Client: What is the starting design, and how does it sit?

The target is the bacterial lipoprotein carrier LolA: MTYKLFAVFFAFFLASEPSLAKSSLTLERIQKTYRGMTQMEGEAEQIKTSPLLLRPLKSNVSLRFDKGLLTWQVEGQEAWQLRFDKNSKPKFINGEKTIKQIPADARDKLDRTISLVHNILTMDPKLDDDFSLSLDKNILTILPKAGKNTVFFQSIAIEFKSNIEIQSISFKTQDDETKLLFKRMKFKSS

The binder is a nanobody, numbered sequentially along its chain: DVQLQESGGGSVQAGGSLTLSCTASGLVFMILQMGWYRQAPGKERELIATISSGGEANYKDSVQGRFIITRDNTGDNTKSTVTLQMNRLKPEDTAVYYCNTLLPVLFERTWGQGTRVTVSS

Co-folded model of the target and the binder:
Amino acid sequence: MTYKLFAVFFAFFLASEPSLAKSSLTLERIQKTYRGMTQMEGEAEQIKTSPLLLRPLKSNVSLRFDKGLLTWQVEGQEAWQLRFDKNSKPKFINGEKTIKQIPADARDKLDRTISLVHNILTMDPKLDDDFSLSLDKNILTILPKAGKNTVFFQSIAIEFKSNIEIQSISFKTQDDETKLLFKRMKFKSS
Amino acid sequence: DVQLQESGGGSVQAGGSLTLSCTASGLVFMILQMGWYRQAPGKERELIATISSGGEANYKDSVQGRFIITRDNTGDNTKSTVTLQMNRLKPEDTAVYYCNTLLPVLFERTWGQGTRVTVSS
Repeated sequence: MTYKLFAVFFAFFLASEPSLAKSSLTLERIQKTYRGMTQMEGEAEQIKTSPLLLRPLKSNVSLRFDKGLLTWQVEGQEAWQLRFDKNSKPKFINGEKTIKQIPADARDKLDRTISLVHNILTMDPKLDDDFSLSLDKNILTILPKAGKNTVFFQSIAIEFKSNIEIQSISFKTQDDETKLLFKRMKFKSS
Repeated sequence: DVQLQESGGGSVQAGGSLTLSCTASGLVFMILQMGWYRQAPGKERELIATISSGGEANYKDSVQGRFIITRDNTGDNTKSTVTLQMNRLKPEDTAVYYCNTLLPVLFERTWGQGTRVTVSS
């Protein structure tokens, strides 16, 4: 590569680490990277804290995104799975059983919440309609705009690694926090 | 989402017993834990007992050995009932008692109106 040979001549004193790549984490770079995402797999520890819990509740979770299909699977004795596609009805599976009778009021809130999670994972421009996004170092915070509180989350925070992979996601409500600490995360972009 | 209704409160003298009931309806198959909470006059709401879907119970020290939480597994999949048996009641147990549920991250929970318990000396 001719430009690499040129950089080698100057990089003899400038053969520093890719620290420039680490210092270049920006909201625009995050948005550009995730907007093109077609596939994601994540394995995480889910930690729920609440004044309603005597101690934090921990569980293993897998998150999968595949061409618009989101799968959220909780492992353990009380395993459940939520499948969501923007173009189809959400499907909840408890112990391999499909639940057919979800009240209409619960459906509307569920659909809005799942659409929000979808838009966050893909960094959809529609987020800016109802949410403020701000990046402080490696933590992206997503807050409802004033008068736009259409979901029950008060805030969502995403911590990124220097390689732009997700380290953690925190969902905060009025009283509770659910944090996903990723043990492993990988994704593909188009 | 889950709707909650508490019942069974009332007035009792110290040393007496009461049994509270909580019925959950709606998406009850999603409930991870159910719990009893209380709010004494001038105090914050506090968690006093929990029970998992598998029947594992946990208690705050102030009620351990006096209160028994149980969960009814015999209903259909549209309702779930939890009970709090309160024995050897003290005036300090005077409060409004609430039940609530722990749900997965994508599901909202709400408080009921509660049921009042008054323990006179």

Consultant: The structures and binding effects here are all computed, not measured. The binder's CDR3 reaches LolA's hydrophobic W72, L82 and F171, CDR1 rests against LolA's F92, and framework residues cover the target loop bearing L52 and L53. Substituted residues are always the binder's, and the partners they touch are LolA's.

Client: What would you anticipate from N58->T + L103->I + V105->F + L106->F? N58 grazes L54, L103's backbone bonds to K48, V105 contacts W72, F171 and T178, and L106 contacts W72, L82 and T113.

Consultant: Essentially no predicted change, so the start remains the current lead. F105 keeps only W72, while I103 and F106 merely brush LolA. The contacts don't explain why these losses are tolerated.

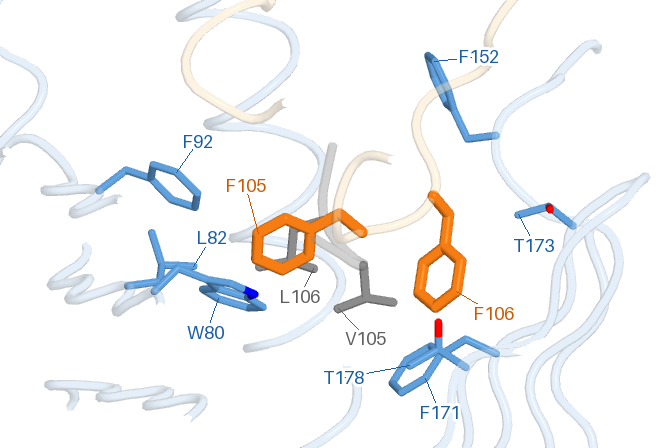
V105->F + L106->F near LolA's W80, F152 and F171, with old side chains gray, new ones orange and target residues blue. In every panel, a dashed line is a polar contact in that particular model; the text follows the consensus of the predictions, so the two can differ.

Client: F29 lies against F92 and I99, its backbone bonded to N94, and F107 meets F92 and L110. Is F29->G + F107->M better, worse or the same?

Consultant: Worse, by prediction, with no reliable placement. Removing both rings probably weakens the hold around F92.

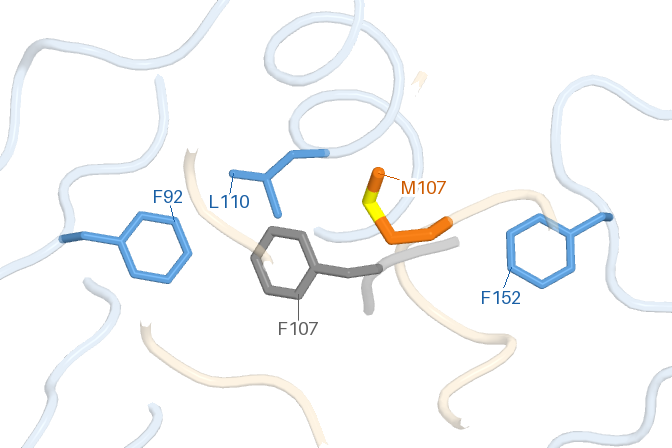
F107->M near LolA's F92, L110 and F152.

Client: Does L32->P + Q33->A + V105->L + R109->H improve binding? L32 and Q33 skim LolA, V105 sits against W72, F171 and T178, and R109 touches L52 and pairs with D176.

Consultant: No, predicted binding falls, and the pose is uncertain. Histidine may forfeit the salt bridge, and proline may distort CDR1.

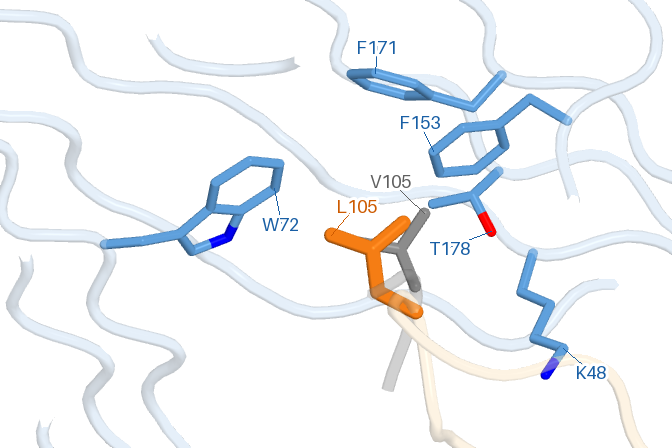
V105->L near LolA's W72, F153 and F171.

Client: S53 hydrogen-bonds to E78, P104 leans on W80, and V105 and R109 sit as before. Does S53->Y + P104->L + V105->E + R109->A retain less affinity?

Consultant: Yes, it is predicted to retain less, and no dependable pose emerges. Plausible costs are a charge among hydrophobic groups at 105 and the loss of arginine's pairing.

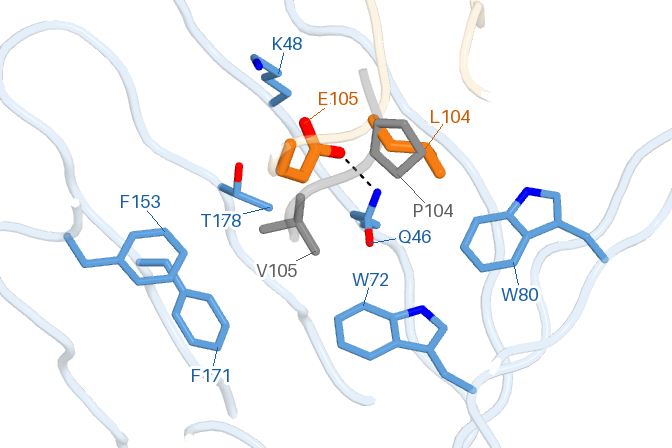
V105->E + P104->L near LolA's W72, W80 and F171.

Client: L27 touches I102, F29 and F107 share F92, and L106 meets W72, L82 and T113. True or false: L27->I + F29->L + L106->F + F107->W boosts affinity.

Consultant: False; computed affinity stays about level. L29 keeps N94 and I99, and W107 meets A106. F106 takes over F171 and T178 as V105 loses them, suggesting an even trade.

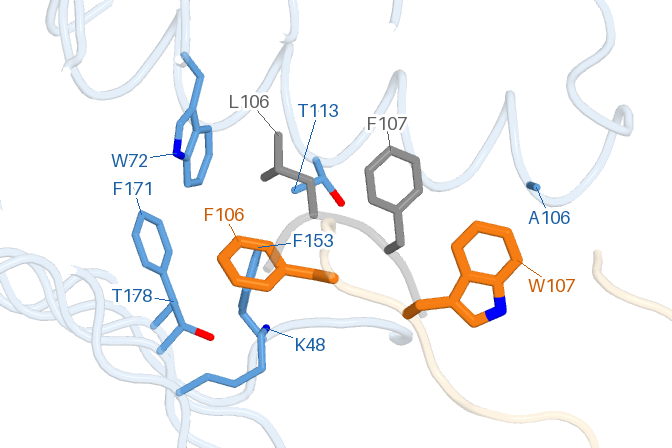
L106->F + F107->W near LolA's A106, F153 and F171.

Client: What do you expect from S53->K + P104->D + F107->N + E108->F? S53 bonds to E78, P104 touches W80, F107 contacts F92 and L110, and E108 pairs with K109 beside F152.

Consultant: A large predicted improvement, making this the current lead. The pose shifts: K53 forms a salt bridge with E78, D104 hydrogen-bonds to Q46 and W80, and F108 lies against K109, L110 and F152. N107 bonds to T173, T178 and the backbone of F171, D176 and T178. Asparagine's amide both donates and accepts hydrogen bonds, which probably suits that exposed backbone, though no substitution earns sole credit.

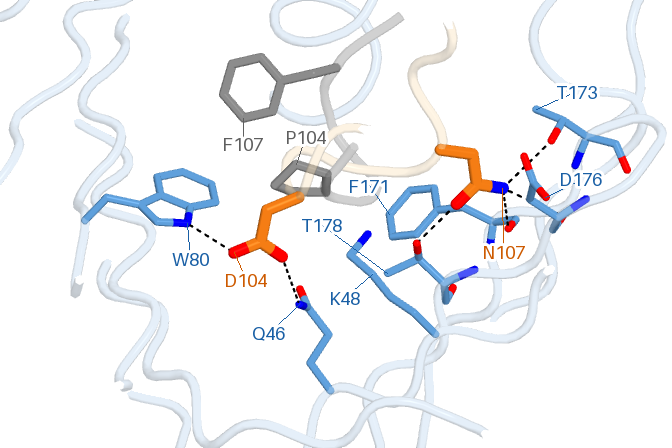
F107->N + P104->D near LolA's Q46, W80 and T178, with the old binder laid onto the new pose.

Client: M30 contacts W80 and F92, D104 and N107 make those bonds, and R109 engages S50, L52 and D176. How does M30->L + D104->S + N107->G + R109->H compare?

Consultant: Far worse in the prediction, with no trustworthy pose. It probably dismantles much of CDR3's polar anchoring.

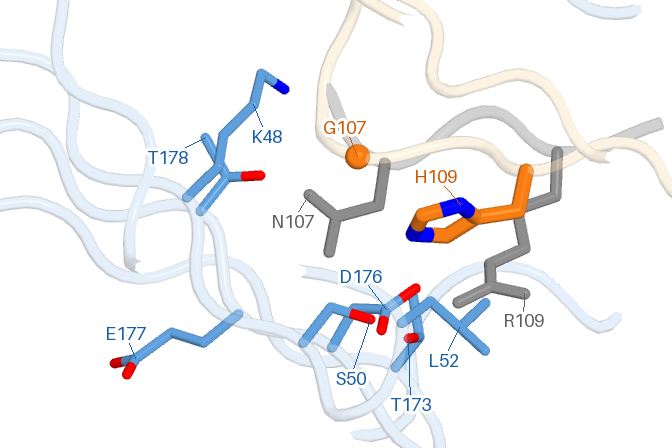
N107->G + R109->H near LolA's T173, D176 and T178.

Client: Does M30->L + L103->W bind better? M30 rests on W80 and F92, while L103 only grazes K48.

Consultant: Yes, predicted binding rises, and this becomes the current lead. L30 keeps the same partners and W103 hardly touches K48, so local contacts don't explain it. Elsewhere, the binder's D1 gains a salt bridge with LolA's K109.

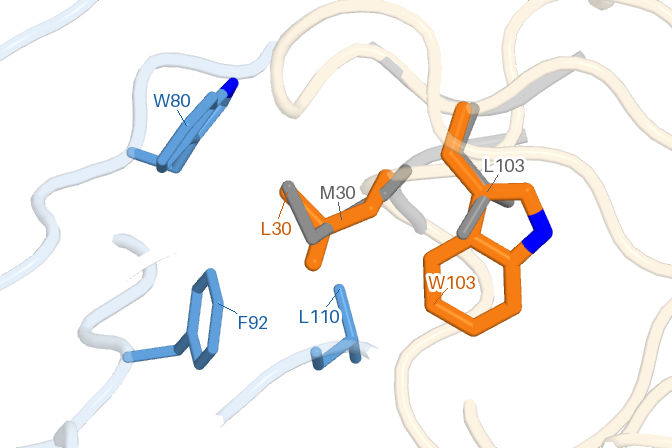
M30->L + L103->W, with LolA's W80, F92 and L110.

Client: L102 contacts L52 and L53, and V105 now touches W80, F92 and L110. Does L102->F + V105->L retain less affinity?

Consultant: Yes, less is predicted. F102 trades L52 for S50, L105 loses L110, and the binder's D1 loses its salt bridge. The larger side chains may fit this pose poorly.

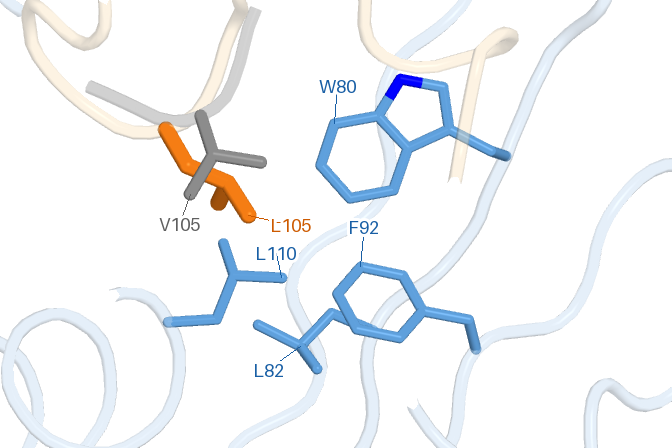
V105->L near LolA's W80, F92 and L110.

Client: L30 meets W80 and F92, N58 meets L54, D104 bonds to Q46, K48 and W80, and F108 contacts K109 and L110. True or false: L30->W + N58->I + D104->Q + F108->W raises affinity.

Consultant: False; predicted affinity drops sharply. Both tryptophans find extra partners, but Q104 just rests against V74 and W80. Losing aspartate's hydrogen bonds may outweigh the added packing.

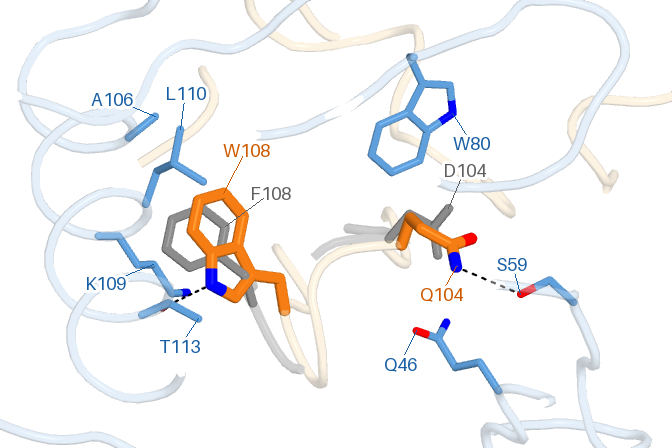
D104->Q + F108->W near LolA's Q46, W80 and K109.

Client: What would you anticipate from G26->S + L27->R + F29->W + F108->T? G26 brushes Q101 and P103, L27 contacts F92, K100 and I102, F29 contacts W80, N94 and K100, and F108 covers K109 and L110.

Consultant: A steep predicted decline, with the placement unresolved. Arginine may suit that largely hydrophobic patch poorly, and threonine offers much less surface than phenylalanine.

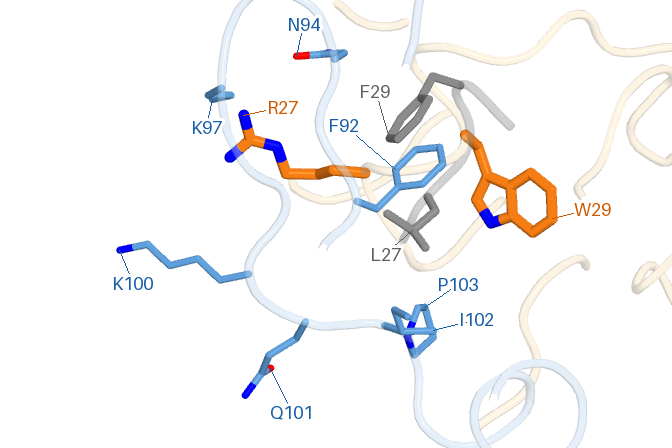
F29->W + L27->R near LolA's F92, K100 and I102.

Client: Q33 and L102 both touch L52 and L53, Q33 bonding to L52's backbone. S52 has no steady partner, and V105 meets W80, F92 and L110. Is Q33->M + S52->K + L102->F + V105->L better, worse or the same?

Consultant: Better, as modelled, and it becomes the current lead. The pose shifts, with M33, K52 and F102 converging on L57, and L105 reaching W72, W80 and L82. Since L102->F + V105->L fares worse alone, the substitutions at 33 and 52 probably enable a fit that suits the larger pair.

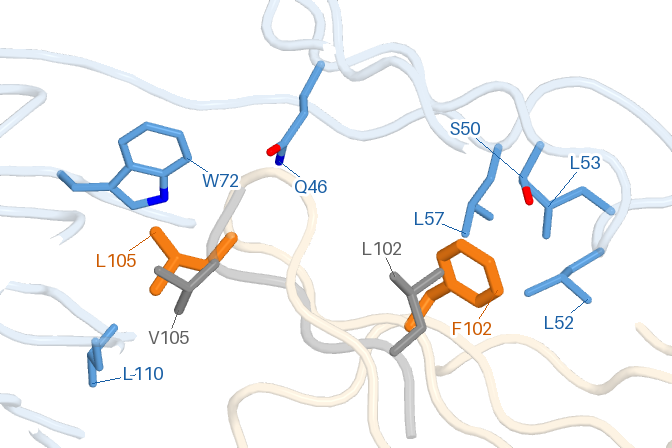
V105->L + L102->F near LolA's L53, L57 and W72.

Client: L32 contacts L57 and S59, F102 spans S50, L52, L53 and L57, N107 bonds to F171, D176 and T178, and F108 covers K109, L110, T113 and F152. Does L32->A + F102->L + N107->G + F108->E help?

Consultant: No, predicted binding is far weaker. A32 scarcely reaches L57, L102 loses it, and G107 has no steady partner. E108 pairs with K109, apparently too little compensation.

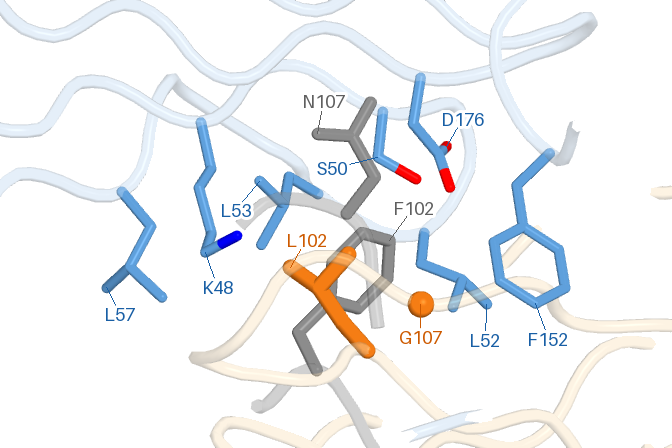
F102->L + N107->G near LolA's L53, L57 and D176.

Client: L106 contacts W72, F153 and F171, its backbone bonded to Q46, K48 and T178, and F108 sits as before. Does L106->N + F108->L retain less affinity?

Consultant: Yes, much less is predicted. N106 only skims K109, T113 and F152, and L108 holds no steady contact. A polar amide probably cannot anchor the loop among aromatic rings.

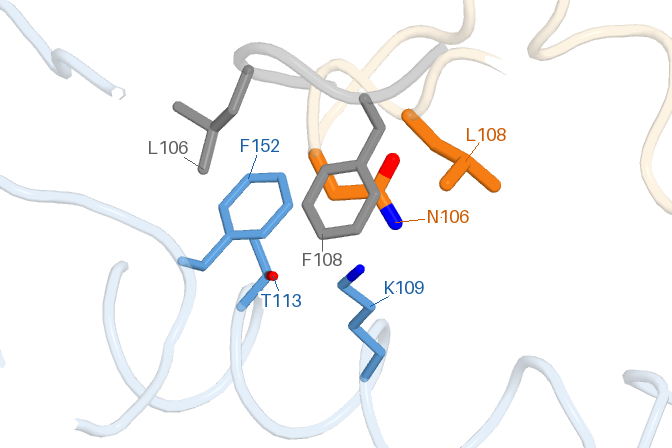
L106->N + F108->L near LolA's K109, T113 and F152, with the old binder laid onto the new pose.

Client: F102 spans S50, L52, L53 and L57, and L105 meets W72, W80 and L82. True or false: F102->L + L105->V boosts affinity.

Consultant: False; computed affinity falls steeply. L102 and V105 return to their earlier partners, and the binder's M33 loses L57. The substitutions at 33, 52, 102 and 105 appear to work as a set.

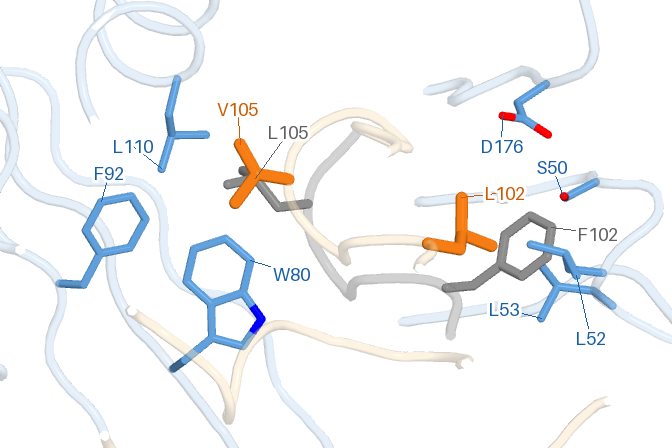
L105->V + F102->L near LolA's L52, L53 and W80.

Client: Which design is best overall?

Consultant: The current lead, predicted to bind far better than the start, with a confidently modelled interface. It carries M30->L + Q33->M + S52->K + S53->K + L102->F + L103->W + P104->D + V105->L + F107->N + E108->F.

Its sequence is: DVQLQESGGGSVQAGGSLTLSCTASGLVFLILMMGWYRQAPGKERELIATIKKGGEANYKDSVQGRFIITRDNTGDNTKSTVTLQMNRLKPEDTAVYYCNTFWDLLNFRTWGQGTRVTVSS

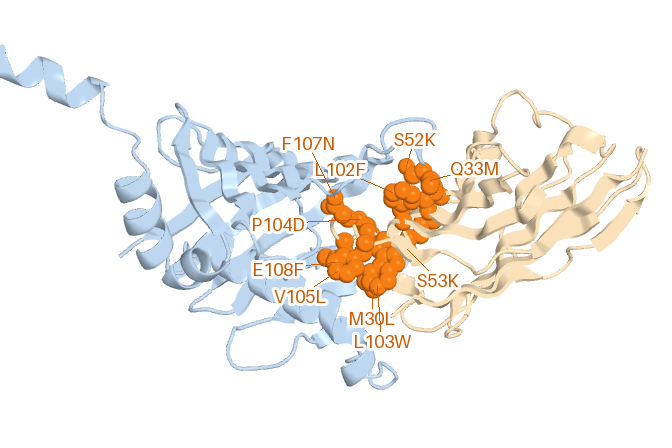
The whole final complex, with LolA pale blue, the binder pale orange and side chains differing from the start as orange spheres.

Client: What does LolA want from a binder?

Consultant: The predictions favor hydrophobic packing with well-placed polar anchors, mostly from CDR3. The binder's L105 and L106 fill the region around LolA's W72, F29 and L30 cover LolA's W80 and F92, and F108 lies along the target helix at K109. Binder residues M33, K52 and F102 gather on LolA's L57, and are favored together with L105. Among the binder's polar groups, D104 bonds to LolA's Q46 and S59, N107 to the backbone and side chain around LolA's T178, and R109 pairs with LolA's D176.

The predictions disfavor removing those anchors, putting charge at 105 or a polar group at 106, and giving up phenylalanine at 108. Each lesson comes from combined substitutions, so individual contributions remain inferences.